The target was the nucleoside diphosphate kinase regulator from Gammaproteobacteria.

Target sequence: MNLEPEIFICETDYDQLNSFLSRQASNQDIHLLMAELDRAEIIPTNEMPDNVVRMYSEVTFTVSTTGKTFSAQLVYPNEVSSRDTISILSPVGSALLGLSVGQSIEWPLSIDRRTLVKIENVNNSHIDK

Starting minibinder sequence: SEAVRRAAEIQREMEERLPDEAKEELRRILRETGDDPEERRRRIREWVREWGRRIGFSEEYIELYVQSYYFNVMIKEDEYQ

Every structure and effect described here was predicted by computation, and none was measured.

Round 1 tested V4I in the binder's first helix, where Val4 rested against the target's Trp107 and Pro108. The model expected binding to hold, and the parent sequence, meaning the best design so far, was kept. Ile4 still touched Trp107 but no longer Pro108, so its extra carbon apparently brought no useful additional packing.

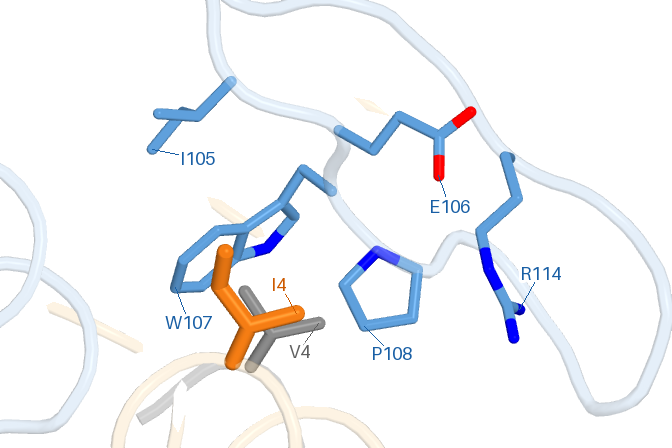
The V4I site with target residues Trp107 and Pro108, showing the old side chain in gray, the new one in orange and the target's residues in blue. Throughout, dashed lines are the polar contacts of just the one model drawn; the description keeps to bonds found in a majority of the models.

Round 2 tested E2Y in the same helix, where Glu2 only grazed the target's Leu32. Introduced into the parent sequence, the mutation produced no net change in predicted binding and was set aside. Tyr2 lay against the target's Leu32, Ala35, Glu36 and Arg39, and its backbone hydrogen-bonded to Glu36. Contacts near the end of a helix may be too exposed to count for much.

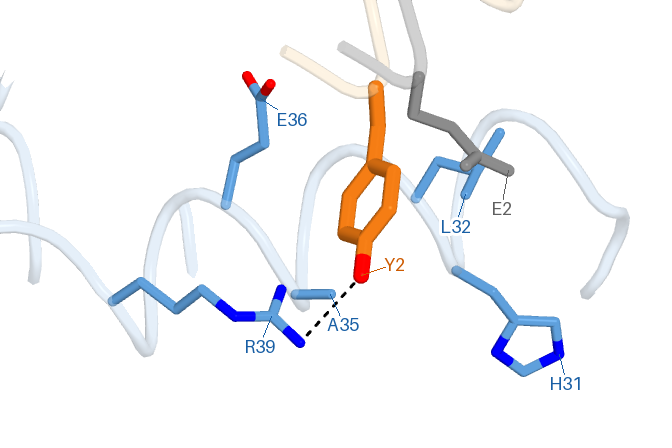
The E2Y site with target residues Leu32, Ala35, Glu36 and Arg39.

Round 3 tested E77I in the binder's fourth helix, where Glu77 formed a salt bridge with the target's Lys68. In the prediction, this binder performed like the parent sequence, which was retained. Ile77 leaned on Lys68 instead. Lysine has a hydrocarbon stem beneath its charged tip, so nonpolar contact may have compensated for the lost ion pair.

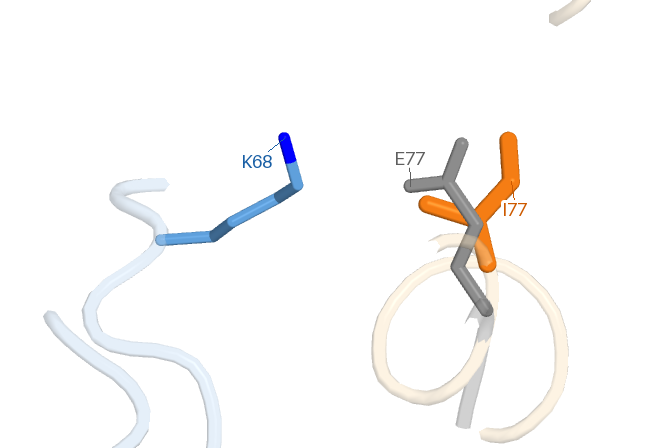
The E77I site with target residue Lys68.

Round 4 combined I75Y and E77Y. The binder's Ile75 sat against the target's Val63 and Leu109, while Glu77 paired with Lys68. The double mutant was predicted to engage the target less tightly than the parent sequence and was dropped. It could not be placed reliably on the target, leaving its contacts unknown. Tyrosine might have been too bulky between Val63 and Leu109, but neither mutation could be blamed individually.

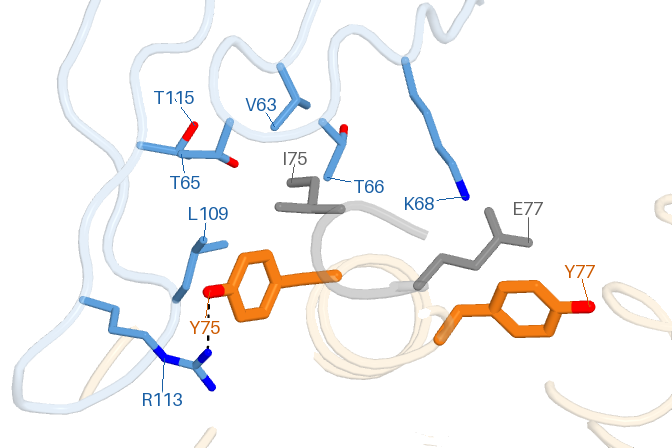
The I75Y and E77Y sites with target residues including Val63, Lys68 and Leu109.

Round 5 tested I75R, again replacing the binder's isoleucine beside the target's Val63 and Leu109. The change was computed to hurt binding severely and was discarded. No trustworthy bound arrangement emerged. A likely reason was the cost of taking a charged group out of water and putting it among hydrocarbon side chains.

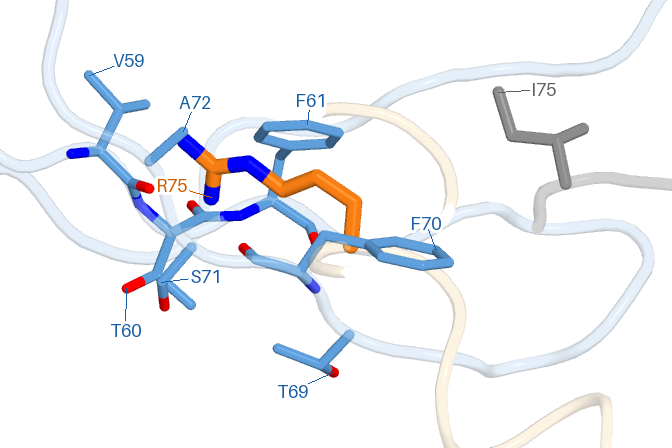
The I75R variant laid onto the earlier design's pose, with target residues including Phe61 and Phe70.

Round 6 tested M74L in the fourth helix, where Met74 made only glancing contact with the target's Lys68 and Phe70. According to the structural model, binding was essentially unaffected, and methionine stayed. Leu74 settled against Phe70, but exchanging similar nonpolar groups at the margin of the interface probably changed little.

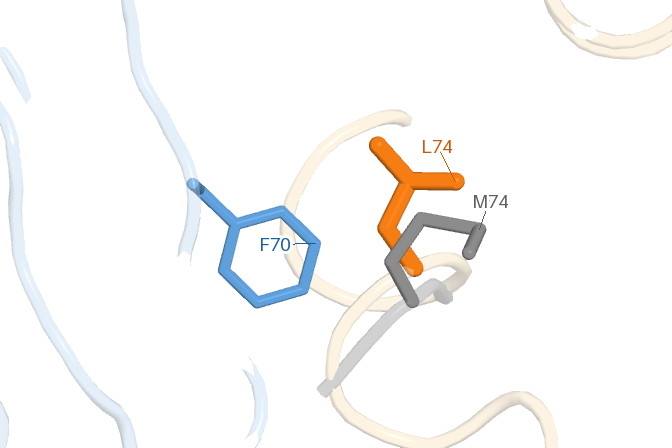
The M74L site with target residue Phe70.

Round 7 combined Q11I and Q67E. In the first helix, Gln11 hardly reached the target's Leu109, and in the fourth, Gln67 touched the target's Val80. The model expected binding to rise, and the double mutant became the parent sequence.

Ile11 nestled against the target's Pro108, Leu109 and Ser110. Glu67 kept the Val80 contact and reached Ser87, hydrogen-bonding to its backbone, while the binder's Asn72 lost a hydrogen bond to Trp107. Both added nonpolar packing and a carboxylate accepting a backbone hydrogen bond were plausible benefits, but their contributions could not be separated.

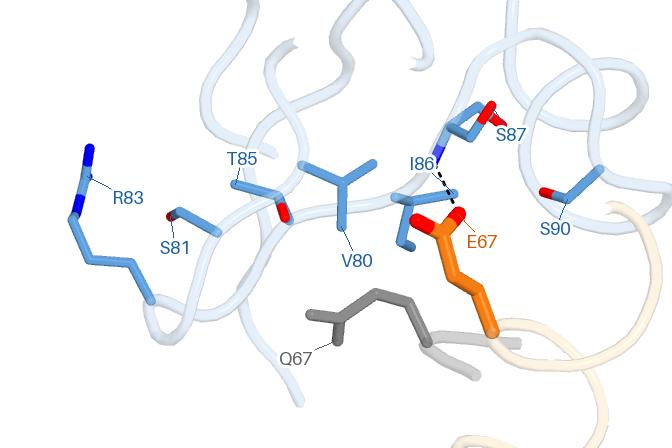
The Q67E site with target residues including Val80 and Ser87.

Round 8 tested F71K in the fourth helix, where Phe71 contacted the target's Phe61, Phe70 and Val92. This mutation produced a large loss in predicted binding and was not kept. The model found no dependable way to seat the binder. Lysine probably failed to replace the broad ring surface and also brought a charge into an oily patch.

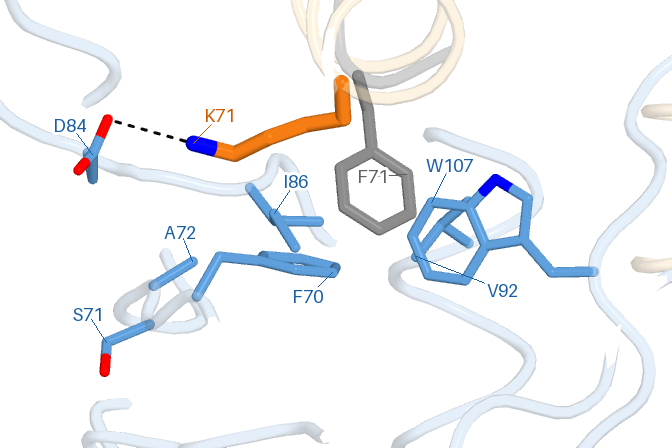
The F71K site with target residues including Phe70, Ile86 and Val92.

Round 9 tested R6F in the first helix. Arg6 formed a salt bridge with the target's Asp29 and lay against Leu32. The binder bearing R6F far outperformed the parent sequence in the prediction and took its place.

Phe6 fitted against the target's Leu32 and Pro91. Elsewhere, the binder's Tyr61, Leu64 and Met74 gained contact with Asn27, Pro91 and Phe70, respectively, although Ala3 lost Ala95 and Phe71 lost Phe70. A salt bridge near solvent often contributes little because water competes for both charges, so covering leucine and proline with an aromatic ring was probably the better use of this position.

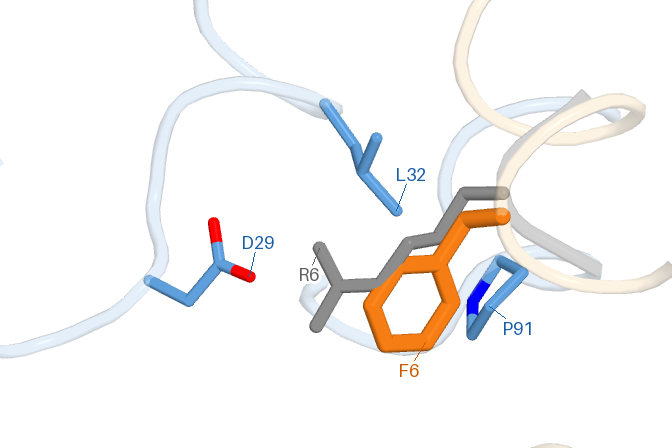
The R6F site with target residues Asp29, Leu32 and Pro91.

Round 10 tested N72W in the fourth helix, where Asn72 now hydrogen-bonded to the backbone of the target's Leu109. The mutant was predicted to engage the target far less tightly than the parent sequence and was rejected. Trp72 made no persistent target contact, and the binder's Tyr61 and Leu64 lost contacts too. The large ring apparently could neither replace the hydrogen bond nor fit without disturbing the helix's placement.

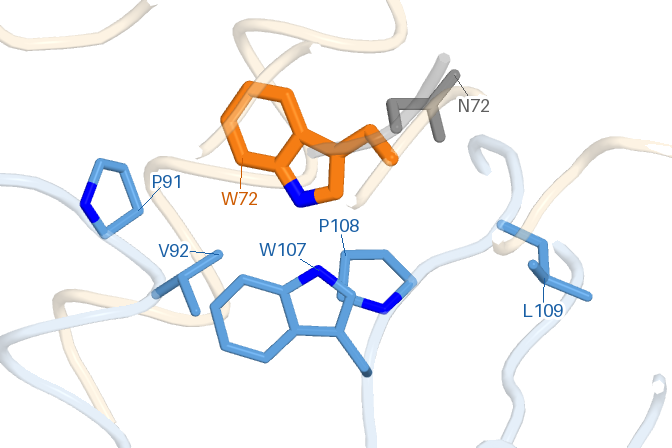
The N72W site with target residues including Trp107, Pro108 and Leu109.

Round 11 combined E38H, in the third helix, with K76W, in the fourth. Glu38 only brushed the target's Ser82. Lys76 touched the target's Leu109 and hydrogen-bonded to its backbone, while lying near the similarly charged Arg113. Together the changes were computed to hurt binding badly, and neither was carried forward.

His38 had no lasting target contact. Trp76 still touched Leu109 but lacked the hydrogen bond, and the binder's Glu15 lost contact with Ser110. These losses may have outweighed any relief of charge repulsion, though the effect of each mutation remained unresolved.

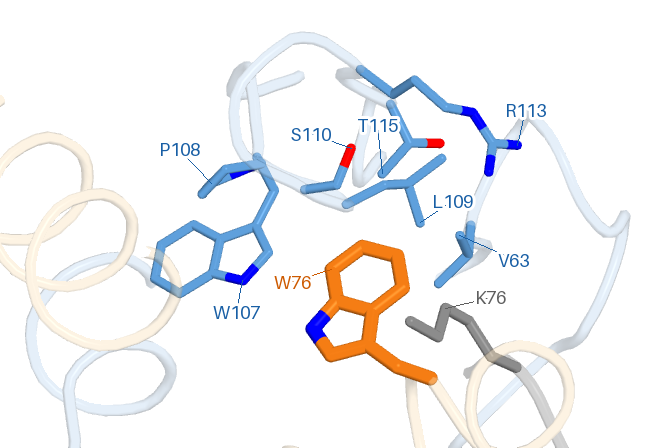
The K76W site with target residues including Leu109, Ser110 and Arg113.

Round 12 tested I11D in the first helix, where Ile11 rested against the target's Pro108 and Ser110. According to the structural model, binding decreased sharply, so isoleucine stayed. The bound arrangement was too uncertain to interpret. Aspartate is short, charged and unfavorable within helices, and any of these could have counted against it. This did not establish how much isoleucine had contributed over the original glutamine.

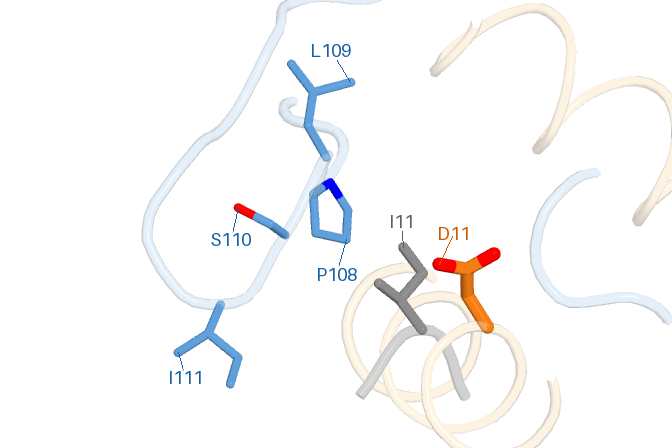
The I11D site with target residues Pro108, Leu109, Ser110 and Ile111.

Round 13 tested L64Y in the fourth helix, where Leu64 touched the target's Asp29, Ser90 and Pro91. The model expected binding to hold, and the parent sequence stood. Tyr64 kept Ser90 and Pro91 and exchanged Asp29 for Leu32 and Leu89, while the binder's Glu67 lost contact with Ser90. The site seemed to have room for a ring without rewarding it.

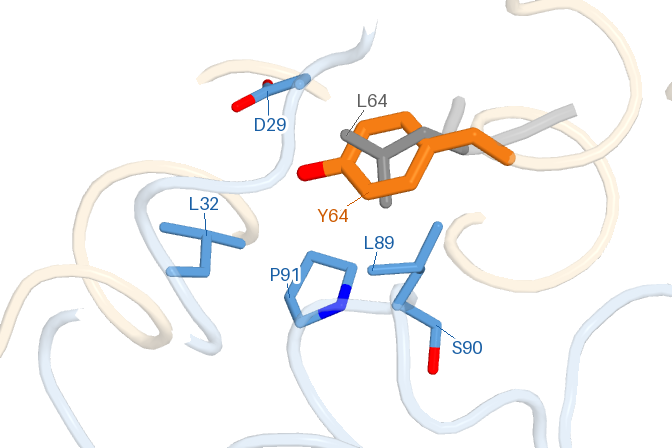
The L64Y site with target residues Asp29, Leu32, Leu89, Ser90 and Pro91.

Round 14 tested N72R, replacing the binder's asparagine that hydrogen-bonded to the target's Leu109 backbone. The mutation produced a loss in predicted binding and was dropped. Arg72 kept that bond, yet the binder's Tyr61 lost Asn27, and Leu64 shifted from Ser90 and Pro91 to Leu89. The hydrogen bond alone was therefore not enough, and asparagine's compact size or lack of charge probably mattered too.

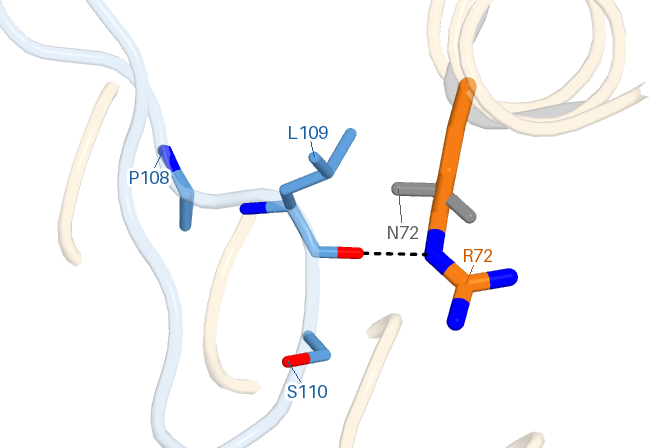
The N72R site with target residues Pro108, Leu109 and Ser110.

Round 15 tested I75L. In the current parent sequence, Ile75 contacted the target's Val63, Phe70 and Leu109. The mutant was predicted to perform like its parent and was not adopted. Leu75 touched the same residues, suggesting that the pocket tolerated a different branching pattern in a nonpolar side chain of equal size.

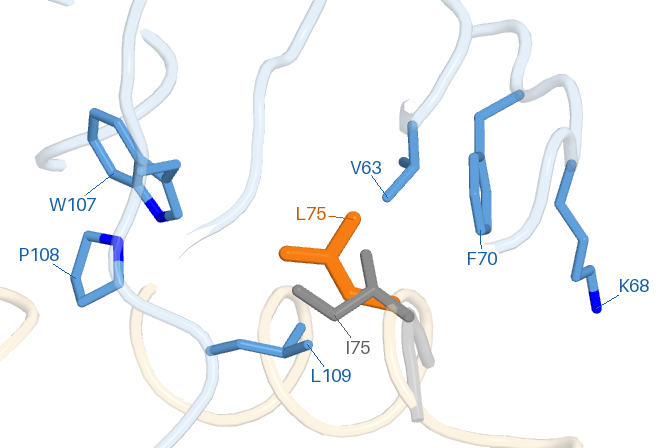
The I75L site with target residues including Val63, Phe70 and Leu109.

Round 16 tested I75M at the same position, beside the target's Val63, Phe70 and Leu109. The binder bearing it was predicted to engage the target more tightly than the parent sequence and became the new parent.

Met75 retained those neighbors and also reached the target's Trp107. The binder's Ser68 gained a hydrogen bond to the Val92 backbone, although Tyr61 and Leu64 lost some contacts. Methionine's longer, unbranched chain probably reached farther into the pocket than isoleucine or leucine could, without arginine's charge or tyrosine's rigid bulk.

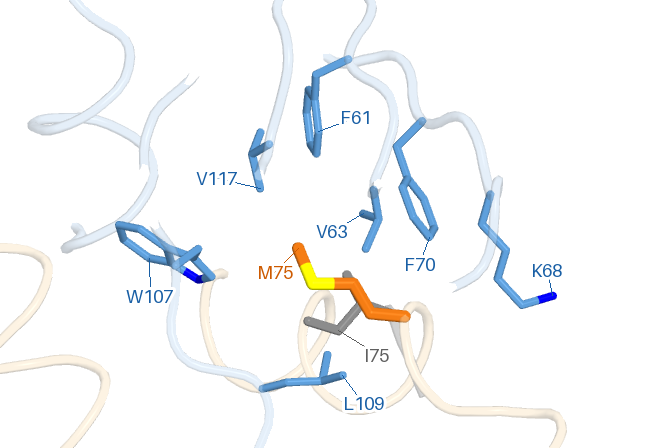
The I75M site with target residues including Val63, Phe70, Trp107 and Leu109.

Round 17 combined N72V and K76W. The binder's Asn72 and Lys76 both hydrogen-bonded to the target's Leu109 backbone, with Lys76 also near Arg113. The pair was computed to hurt binding greatly and was discarded.

Val72 made no stable target contact, whereas Trp76 touched Leu109 and this time kept a hydrogen bond to its backbone. The binder's Glu15 and Ser68 lost their bonds to the backbones of Ile111 and Val92. Valine's inability to form a side-chain hydrogen bond offered one explanation, but K76W had appeared in another unfavorable pair and was never tested alone.

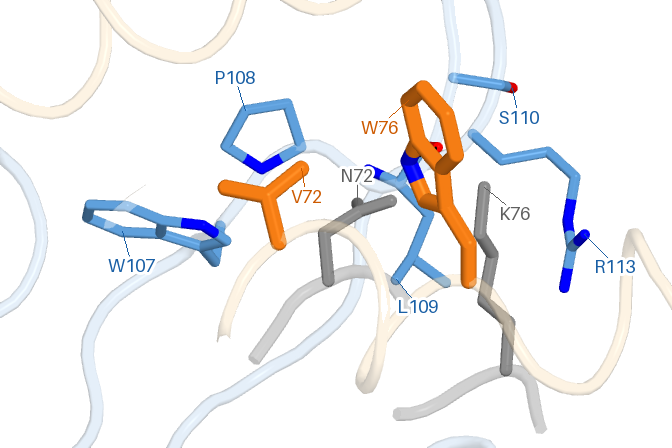
The K76W and N72V sites with target residues including Trp107, Leu109 and Arg113.

The best design overall came from round 16 and carried R6F, Q11I, Q67E and I75M. It was predicted to bind far better than the starting minibinder, with a confidently modelled interface.

Final sequence: SEAVRFAAEIIREMEERLPDEAKEELRRILRETGDDPEERRRRIREWVREWGRRIGFSEEYIELYVESYYFNVMMKEDEYQ

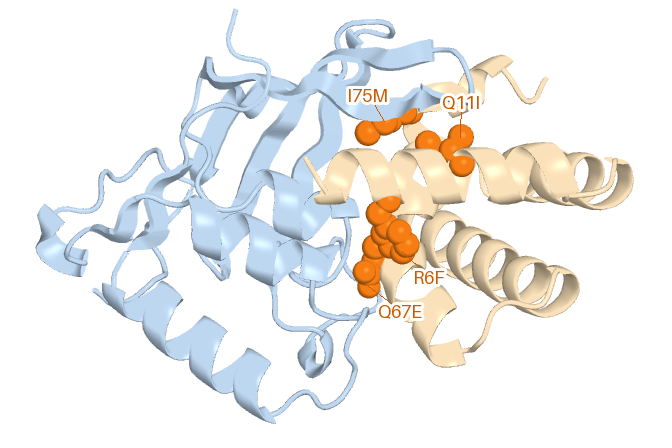
The whole final complex, with the target in pale blue, the binder in pale orange and the side chains that differ from the start as orange spheres.

The predictions favored a binder whose first and fourth helices covered the target's nonpolar patches. On the first helix, they favored phenylalanine at position 6 against the target's Leu32 and Pro91, and isoleucine at 11 against Pro108. On the fourth, they favored phenylalanine at 71 against the target's Phe61, Phe70 and Ile86, and flexible methionine at 75 among Val63, Phe70, Trp107 and Leu109.

Among polar positions, the predictions favored compact, neutral asparagine at 72, bonded to the target's Leu109 backbone. Lys76 bonded to the same backbone and was best retained, though the evidence came only from paired mutations. Glu67 was likewise supported only together with Ile11. The binder's Arg41, Asp78 and Glu79 formed salt bridges with the target's Asp84, Lys68 and Arg113, respectively, but their importance went untested.

The single substitutions tried at binder positions 2, 4, 64, 74 and 77 made little predicted difference, even when they added contacts. What the predictions clearly disfavored was a charged side chain at 11, 71 or 75, or a bulky replacement for Asn72.